The target is an HPt (histidine-containing phosphotransfer) domain-containing protein from Actinomycetes.

Target sequence: MTTAPVIDTDALGRLGEQLGDPEVLCGFIRRYEKMLDQRVERLHHALNTQDHEDWMDAVLSLKTSSAMAGAAALSQLAAELQDHLAKRPPDPVRWPVTDCLDSVMAKLRHLAKETARQLQLFLDRLSGGSQPA

Starting minibinder sequence: IEEMFKQLNEKFEVVFDAAKNAKEENKKELEELLEKYDRLYDKIAMYLLGSPKPSKSDIKKAEKDFKKASAVEDEAVAVAAS

Modelled complex:
């Protein structure tokens, strides 16, 4: 059960204050959205090929980019996965990464899709075009 | 650092569009450049939020990495457009 919101608007607000320009913040969020599918699939590929260096880099990248973009639930899920991968013992036969992988990737893809949808709604609100309707 | 974000926004959009429209043989170079810009975005955002607090050497390295990626961008985009 996740306790973090899908989008942490307070975190986005803090980043926007540091950037000083809401258009710059919008560009950052759009970049995150455009790259999100590639980040998830990079992690999937690294897990599938059991590339330990790459999967640790990929999961860290997903966690930190999500935290910066305000995608708190996705960042939390990535952090849980990162911790699991770092503590995974060499368990050769009964519990291969691939069995855990299908469940984790389904959760990640579902949450990534919801994250992108809510970030797009946030962007629409920043433009102000959808509020009056 | 704000200025670097503004430049990254513009450059990312150019490279993203070029990679979307590029021939398969040119896409890999453009996608690698997108990854470099993507990493720079995150690094700079972490510096702005102070987590971790960047040294002057960290900031100079980020500026150097940005200049290197930007220098490659013009050629990569031109090749993809030809």

All structures and binding effects described here, however plausible, are computed rather than measured.

## Round 1

Q: Binder F16 rests against target K34, binder R39 sits near the like-charged target R42, and binder E73 has no lasting contact. What does F16H+R39K+E73Y do?

A: The modelled interface improves greatly, and this design becomes the incumbent. H16 still rests on target K34, Y73 makes no lasting contact, and K39 forms a salt bridge with target D57 while staying near R42. Binder E35 also pairs with target R42, and binder L49 gains a backbone hydrogen bond to target Q18, though some packing on target L19 and V24 goes. No single mutation can be credited.

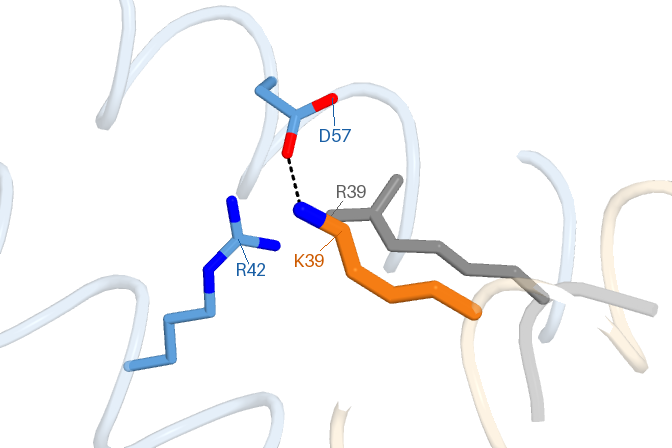
R39K beside target R42 and D57, with the old side chain gray, the new one orange and target residues blue. In every panel, a dashed line is a polar contact in that particular model; the text follows the consensus of the predictions, so the two can differ.

## Round 2

Q: Binder E2 lies against the similarly negative target D21, while binder Y47 and S57 lack steady contacts. How does E2K+Y47H+S57K fare?

A: It ranks level with the incumbent, which stays. K2 touches target D21 without forming a salt bridge, and H47 and K57 remain uninvolved. The like-charge pairing apparently costs little.

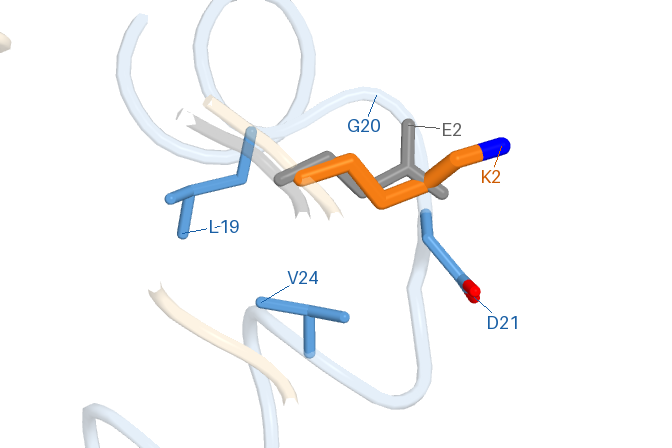
E2K with target L19, G20, D21 and V24.

## Round 3

Q: On the binder's second helix, E31 has no steady partner, Y41 packs against target F28 and R31, and D42 forms salt bridges with target R31 and R39. What follows from E31Y+Y41Q+D42S?

A: A predicted loss. Y31 reaches target Q38, but Q41 retains only target R31, and S42 merely grazes target R31 and M68. Losing the aromatic packing, the charge pairing or both could be responsible.

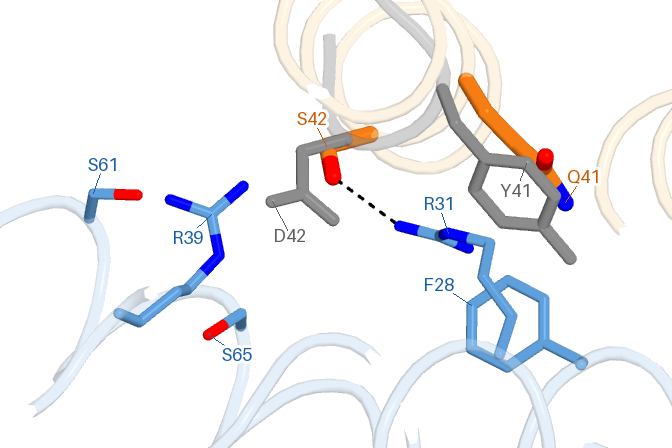
D42S and Y41Q with target F28, R31, R39, S61 and S65.

## Round 4

Q: Binder K39 pairs with target D57, close to target R42. Does reverting it with K39R matter?

A: The predicted effect is neutral, and K39 stays. Arginine also pairs with target D57, so either positive side chain seems to serve. Lysine alone probably does not explain the first round's gain.

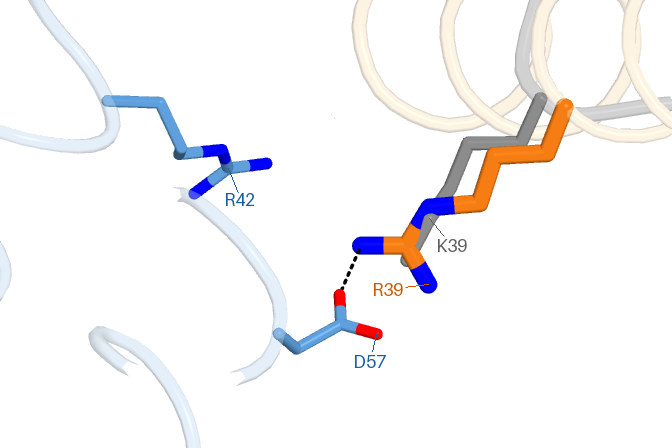
K39R with target R42 and D57.

## Round 5

Q: Binder N9 hydrogen-bonds to the backbone of target V24 and touches G27. Binder L34 meets target M35, and binder A45 sits against target F28 and M68. What does N9M+L34F+A45Q do?

A: The modelled interface deteriorates sharply. M9 touches target V24 and G27 without the hydrogen bond, F34 keeps target M35, and Q45 hydrogen-bonds to target R31 but leaves M68. Binder F5 and Y41 both lose target F28, suggesting that the bulkier glutamine disturbs this hydrophobic cluster, although the other mutations may contribute.

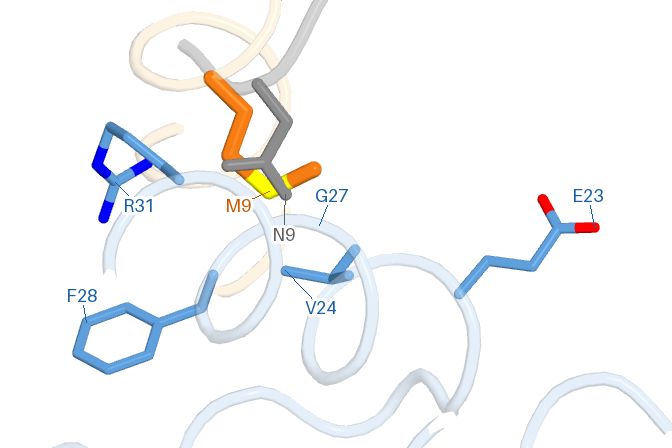
N9M with target E23, V24, G27, F28 and R31.

## Round 6

Q: Binder E2 touches target D21, binder E24 has no steady contact, and binder Y41 lies against target F28 and R31. Where does E2K+E24P+Y41A rank?

A: Lower than the incumbent. K2 hydrogen-bonds to the backbone of target L19, but A41 loses target F28, as does binder A45, and binder N9 loses its hydrogen bond. Since E2K was tolerated earlier, the likelier causes are the missing ring or P24, a proline that could distort the second helix.

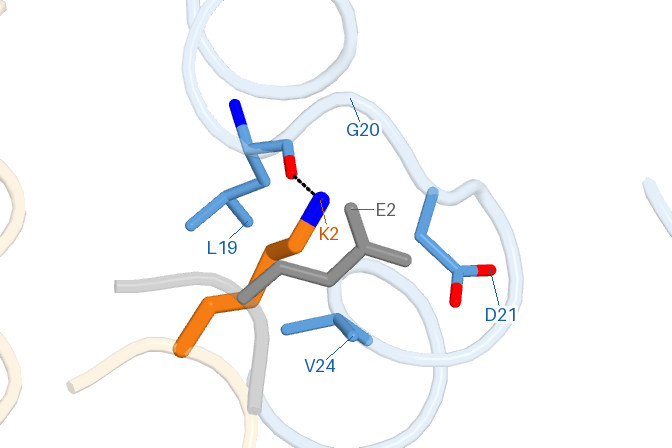
E2K with target L19, G20, D21 and V24.

## Round 7

Q: Binder K6 brushes target V24, binder L34 contacts target M35, and binder Y41 covers target F28 and R31. What comes of K6I+L34F+Y41L?

A: A large predicted loss, with no reliable bound arrangement from which to read contacts. L34F and replacement of Y41 have each appeared in unfavorable rounds, so both are suspects, but K6I cannot be excluded.

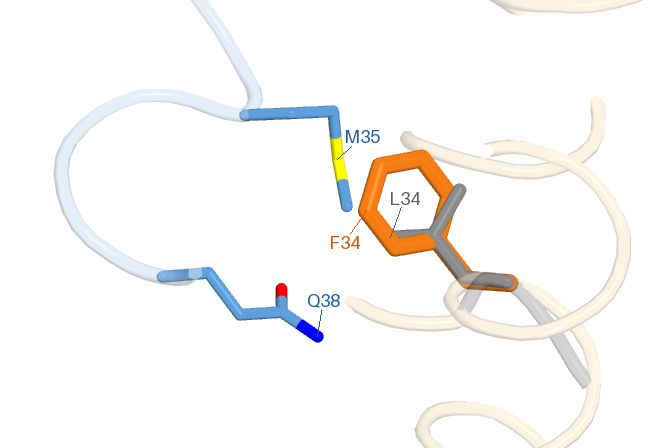
L34F, with the variant overlaid on the earlier design's pose, beside target M35 and Q38.

## Round 8

Q: Binder N9 bonds to the backbone of target V24, binder F12 packs against target R31, K34 and M35, and binder D42 pairs with target R31 and R39. How does N9Y+F12D+D42F fare?

A: It is computed to be strongly unfavorable, and the binder cannot be placed with confidence. Polar partners give way to bulky rings, and a packing ring to a small acid. Any of these could be disruptive.

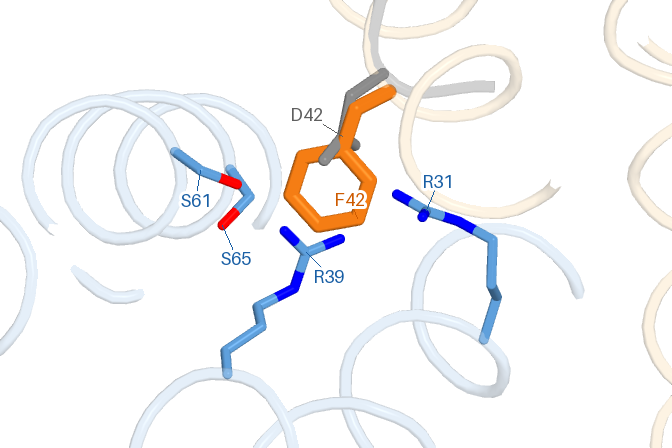
D42F, with the variant overlaid on the earlier design's pose, beside target R31, R39, S61 and S65.

## Round 9

Q: Binder S57, on the third helix, makes no steady target contact. What does S57K do alone?

A: The modelled interface is about as good as before, and S57 stays. The lysine also finds no partner, which probably explains the indifference.

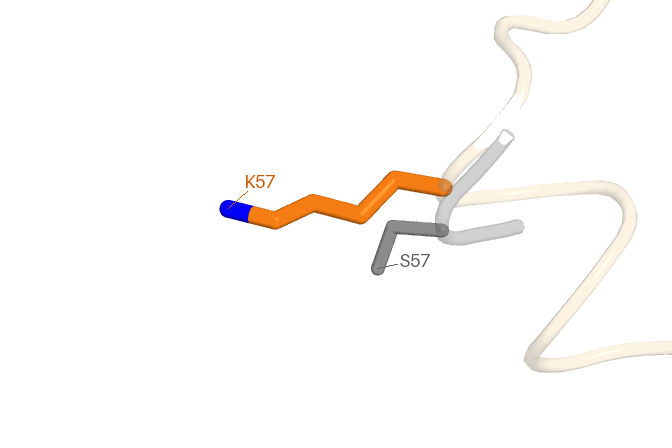
S57K, with no target residue near enough to draw.

## Round 10

Q: Binder E31 has no regular partner, binder D38 pairs with target R31 and R39 and touches M35, and binder S51 makes a backbone hydrogen bond to target Q18. What is the effect of E31N+D38E+S51T?

A: There is no clear predicted gain or loss, so the incumbent stands. N31 only skims target Q38, E38 keeps the salt bridges, and T51 keeps the backbone bond. These substitutions seem to preserve the chemistry that matters.

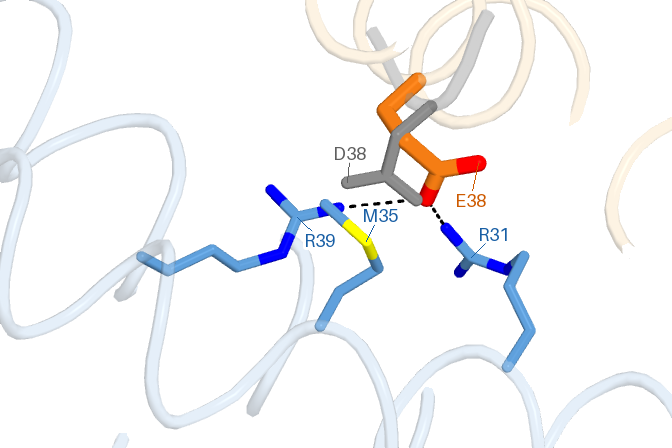
D38E with target R31, M35 and R39.

## Round 11

Q: Binder E29, on the second helix, has no lasting target contact. Does the charge reversal E29K matter?

A: The design ranks about the same and is not kept. K29 is equally unengaged, so charge here appears unimportant.

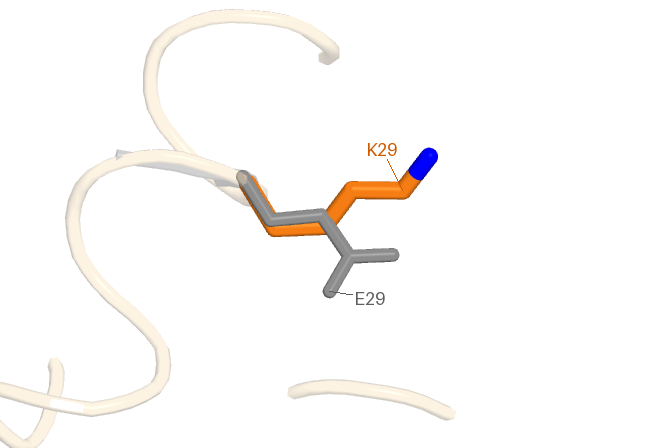
E29K, with no target residue near enough to draw.

## Round 12

Q: Binder F12, on the first helix, lies against target R31, K34 and M35. What happens with F12M?

A: The predicted effect is strongly negative, and no dependable binding pose emerges. This lone mutation shows that hydrophobicity is not enough here. A rigid, flat ring probably fits against the target's methionine and long basic side chains in a way that a flexible chain cannot.

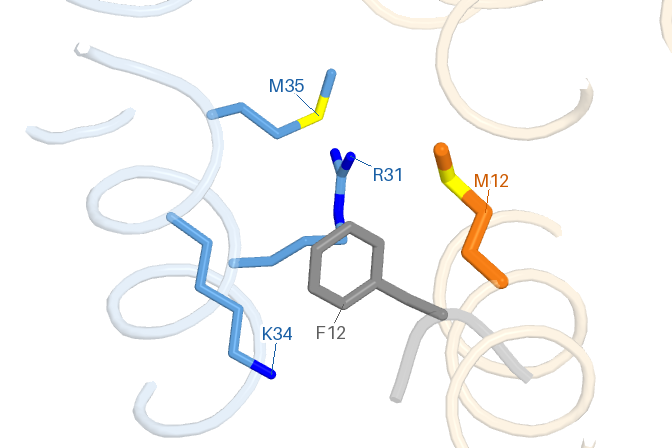
F12M with target R31, K34 and M35.

## Round 13

Q: Binder D38 forms salt bridges with target R31 and R39 and touches M35. How does D38W compare?

A: It is computed to be unfavorable. Tryptophan packs against target M35 and R39, but the salt bridges vanish. Given that glutamate was tolerated, these arginines appear to prefer negative charge to a larger packing surface.

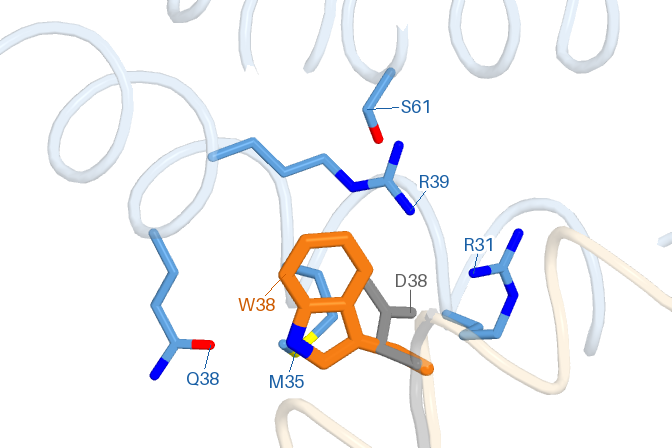
D38W with target R31, M35, Q38, R39 and S61.

## Round 14

Q: Binder E2 touches target D21, binder N9 bonds to the backbone of target V24, and binder D42 pairs with target R31 and R39. What does E2R+N9E+D42I bring?

A: The modelled interface deteriorates. R2 still touches target D21, E9 hydrogen-bonds to the backbone of target F28 instead, and I42 contacts target S65 with no salt bridges. The lost acid at 42 is a plausible cause, though it is not isolated.

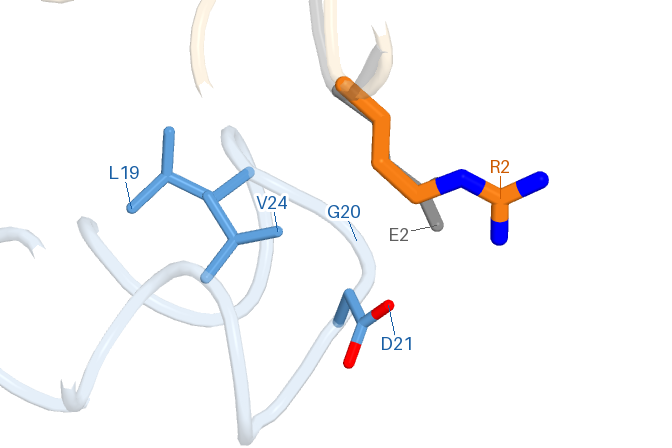
E2R with target L19, G20, D21 and V24.

## Round 15

Q: Binder M46, on the second helix, packs against target M68. What does shortening it with M46S do?

A: The predicted effect is negligible, and M46 is retained. Serine hardly reaches target M68, suggesting that this hydrophobic contact contributes little.

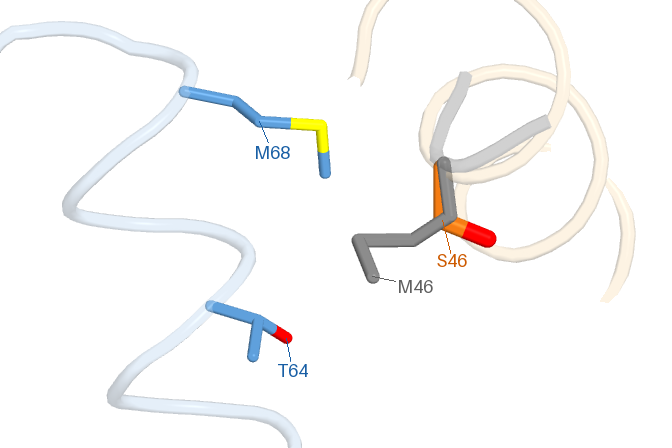
M46S with target T64 and M68.

## Round 16

Q: I1, at the binder's N-terminus, lightly touches target Q18 and L19. How does I1M fare?

A: It ranks higher and becomes the incumbent. M1 only brushes target Q18, so the contacts do not explain the predicted gain.

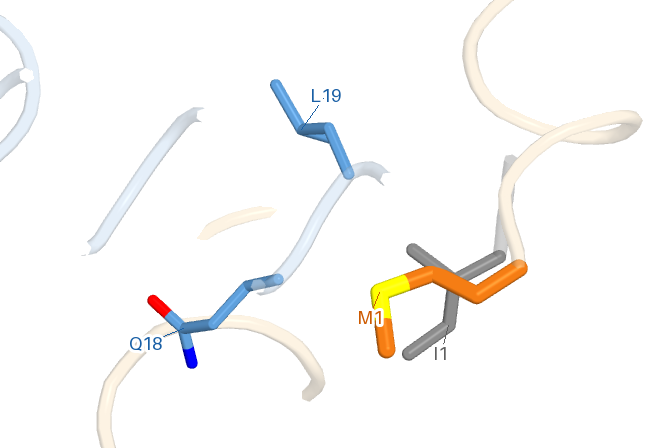
I1M with target Q18 and L19.

## Round 17

Q: Binder E35 forms a salt bridge with target R42. What follows from E35A?

A: The computed result is essentially unchanged, and E35 stays. Alanine has no steady target contact, so this bridge seems dispensable, perhaps because water competes for it.

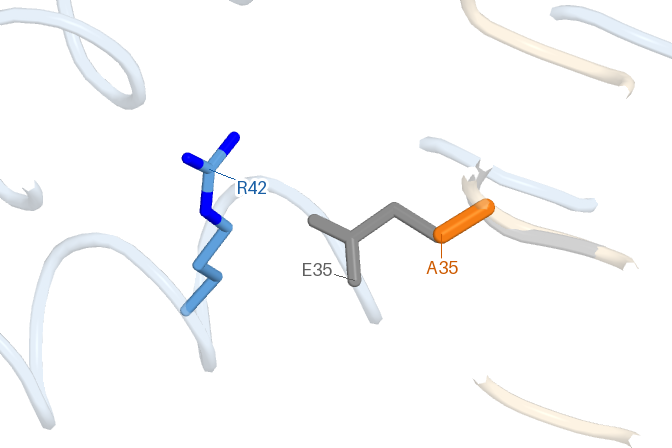
E35A with target R42.

## Round 18

Q: Binder E25, early in the second helix, has no steady partner on the target. What does E25K do?

A: It ties with the incumbent and is not adopted. K25 also stays out of contact, the likely reason its charge makes little difference.

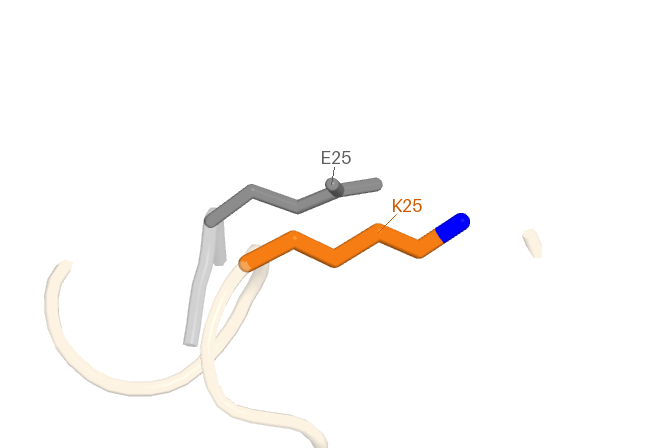
E25K, with no target residue near enough to draw.

## What the predictions favor

The best design carries I1M+F16H+R39K+E73Y and ranks far higher than the start, with a confidently predicted interface.

Final sequence: MEEMFKQLNEKFEVVHDAAKNAKEENKKELEELLEKYDKLYDKIAMYLLGSPKPSKSDIKKAEKDFKKASAVYDEAVAVAAS

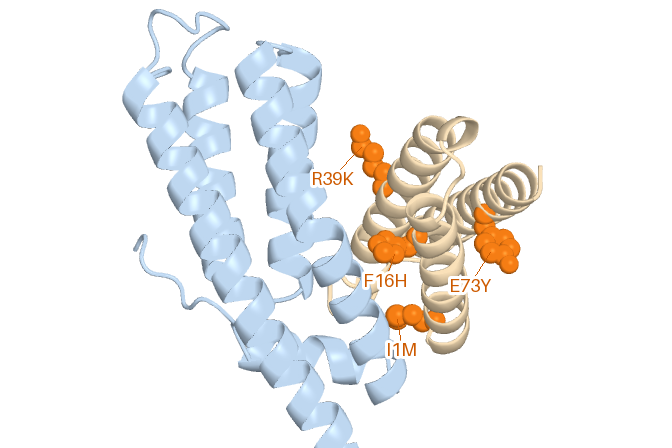
The final complex, with the target pale blue, the binder pale orange and side chains that differ from the start as orange spheres.

The predictions most clearly favor phenylalanine at binder position 12, against target R31, K34 and M35, and an acid at 38, facing target R31 and R39. Evidence from combined mutations also supports keeping binder D42 for those arginines, aromatic Y41 and small A45 against target F28, N9 for the backbone of target V24, and L34 against target M35.

Either lysine or arginine suits binder position 39, beside target D57. M1 is favored, as are H16, K39 and Y73 taken together, for unresolved reasons. The contacts of binder E35 and M46 appear individually optional, and charge matters little at binder positions 2, 25, 29 and 57. The changes to avoid are those that remove the ring at 12, strip the acids from target R31 and R39, or disturb the packing around target F28.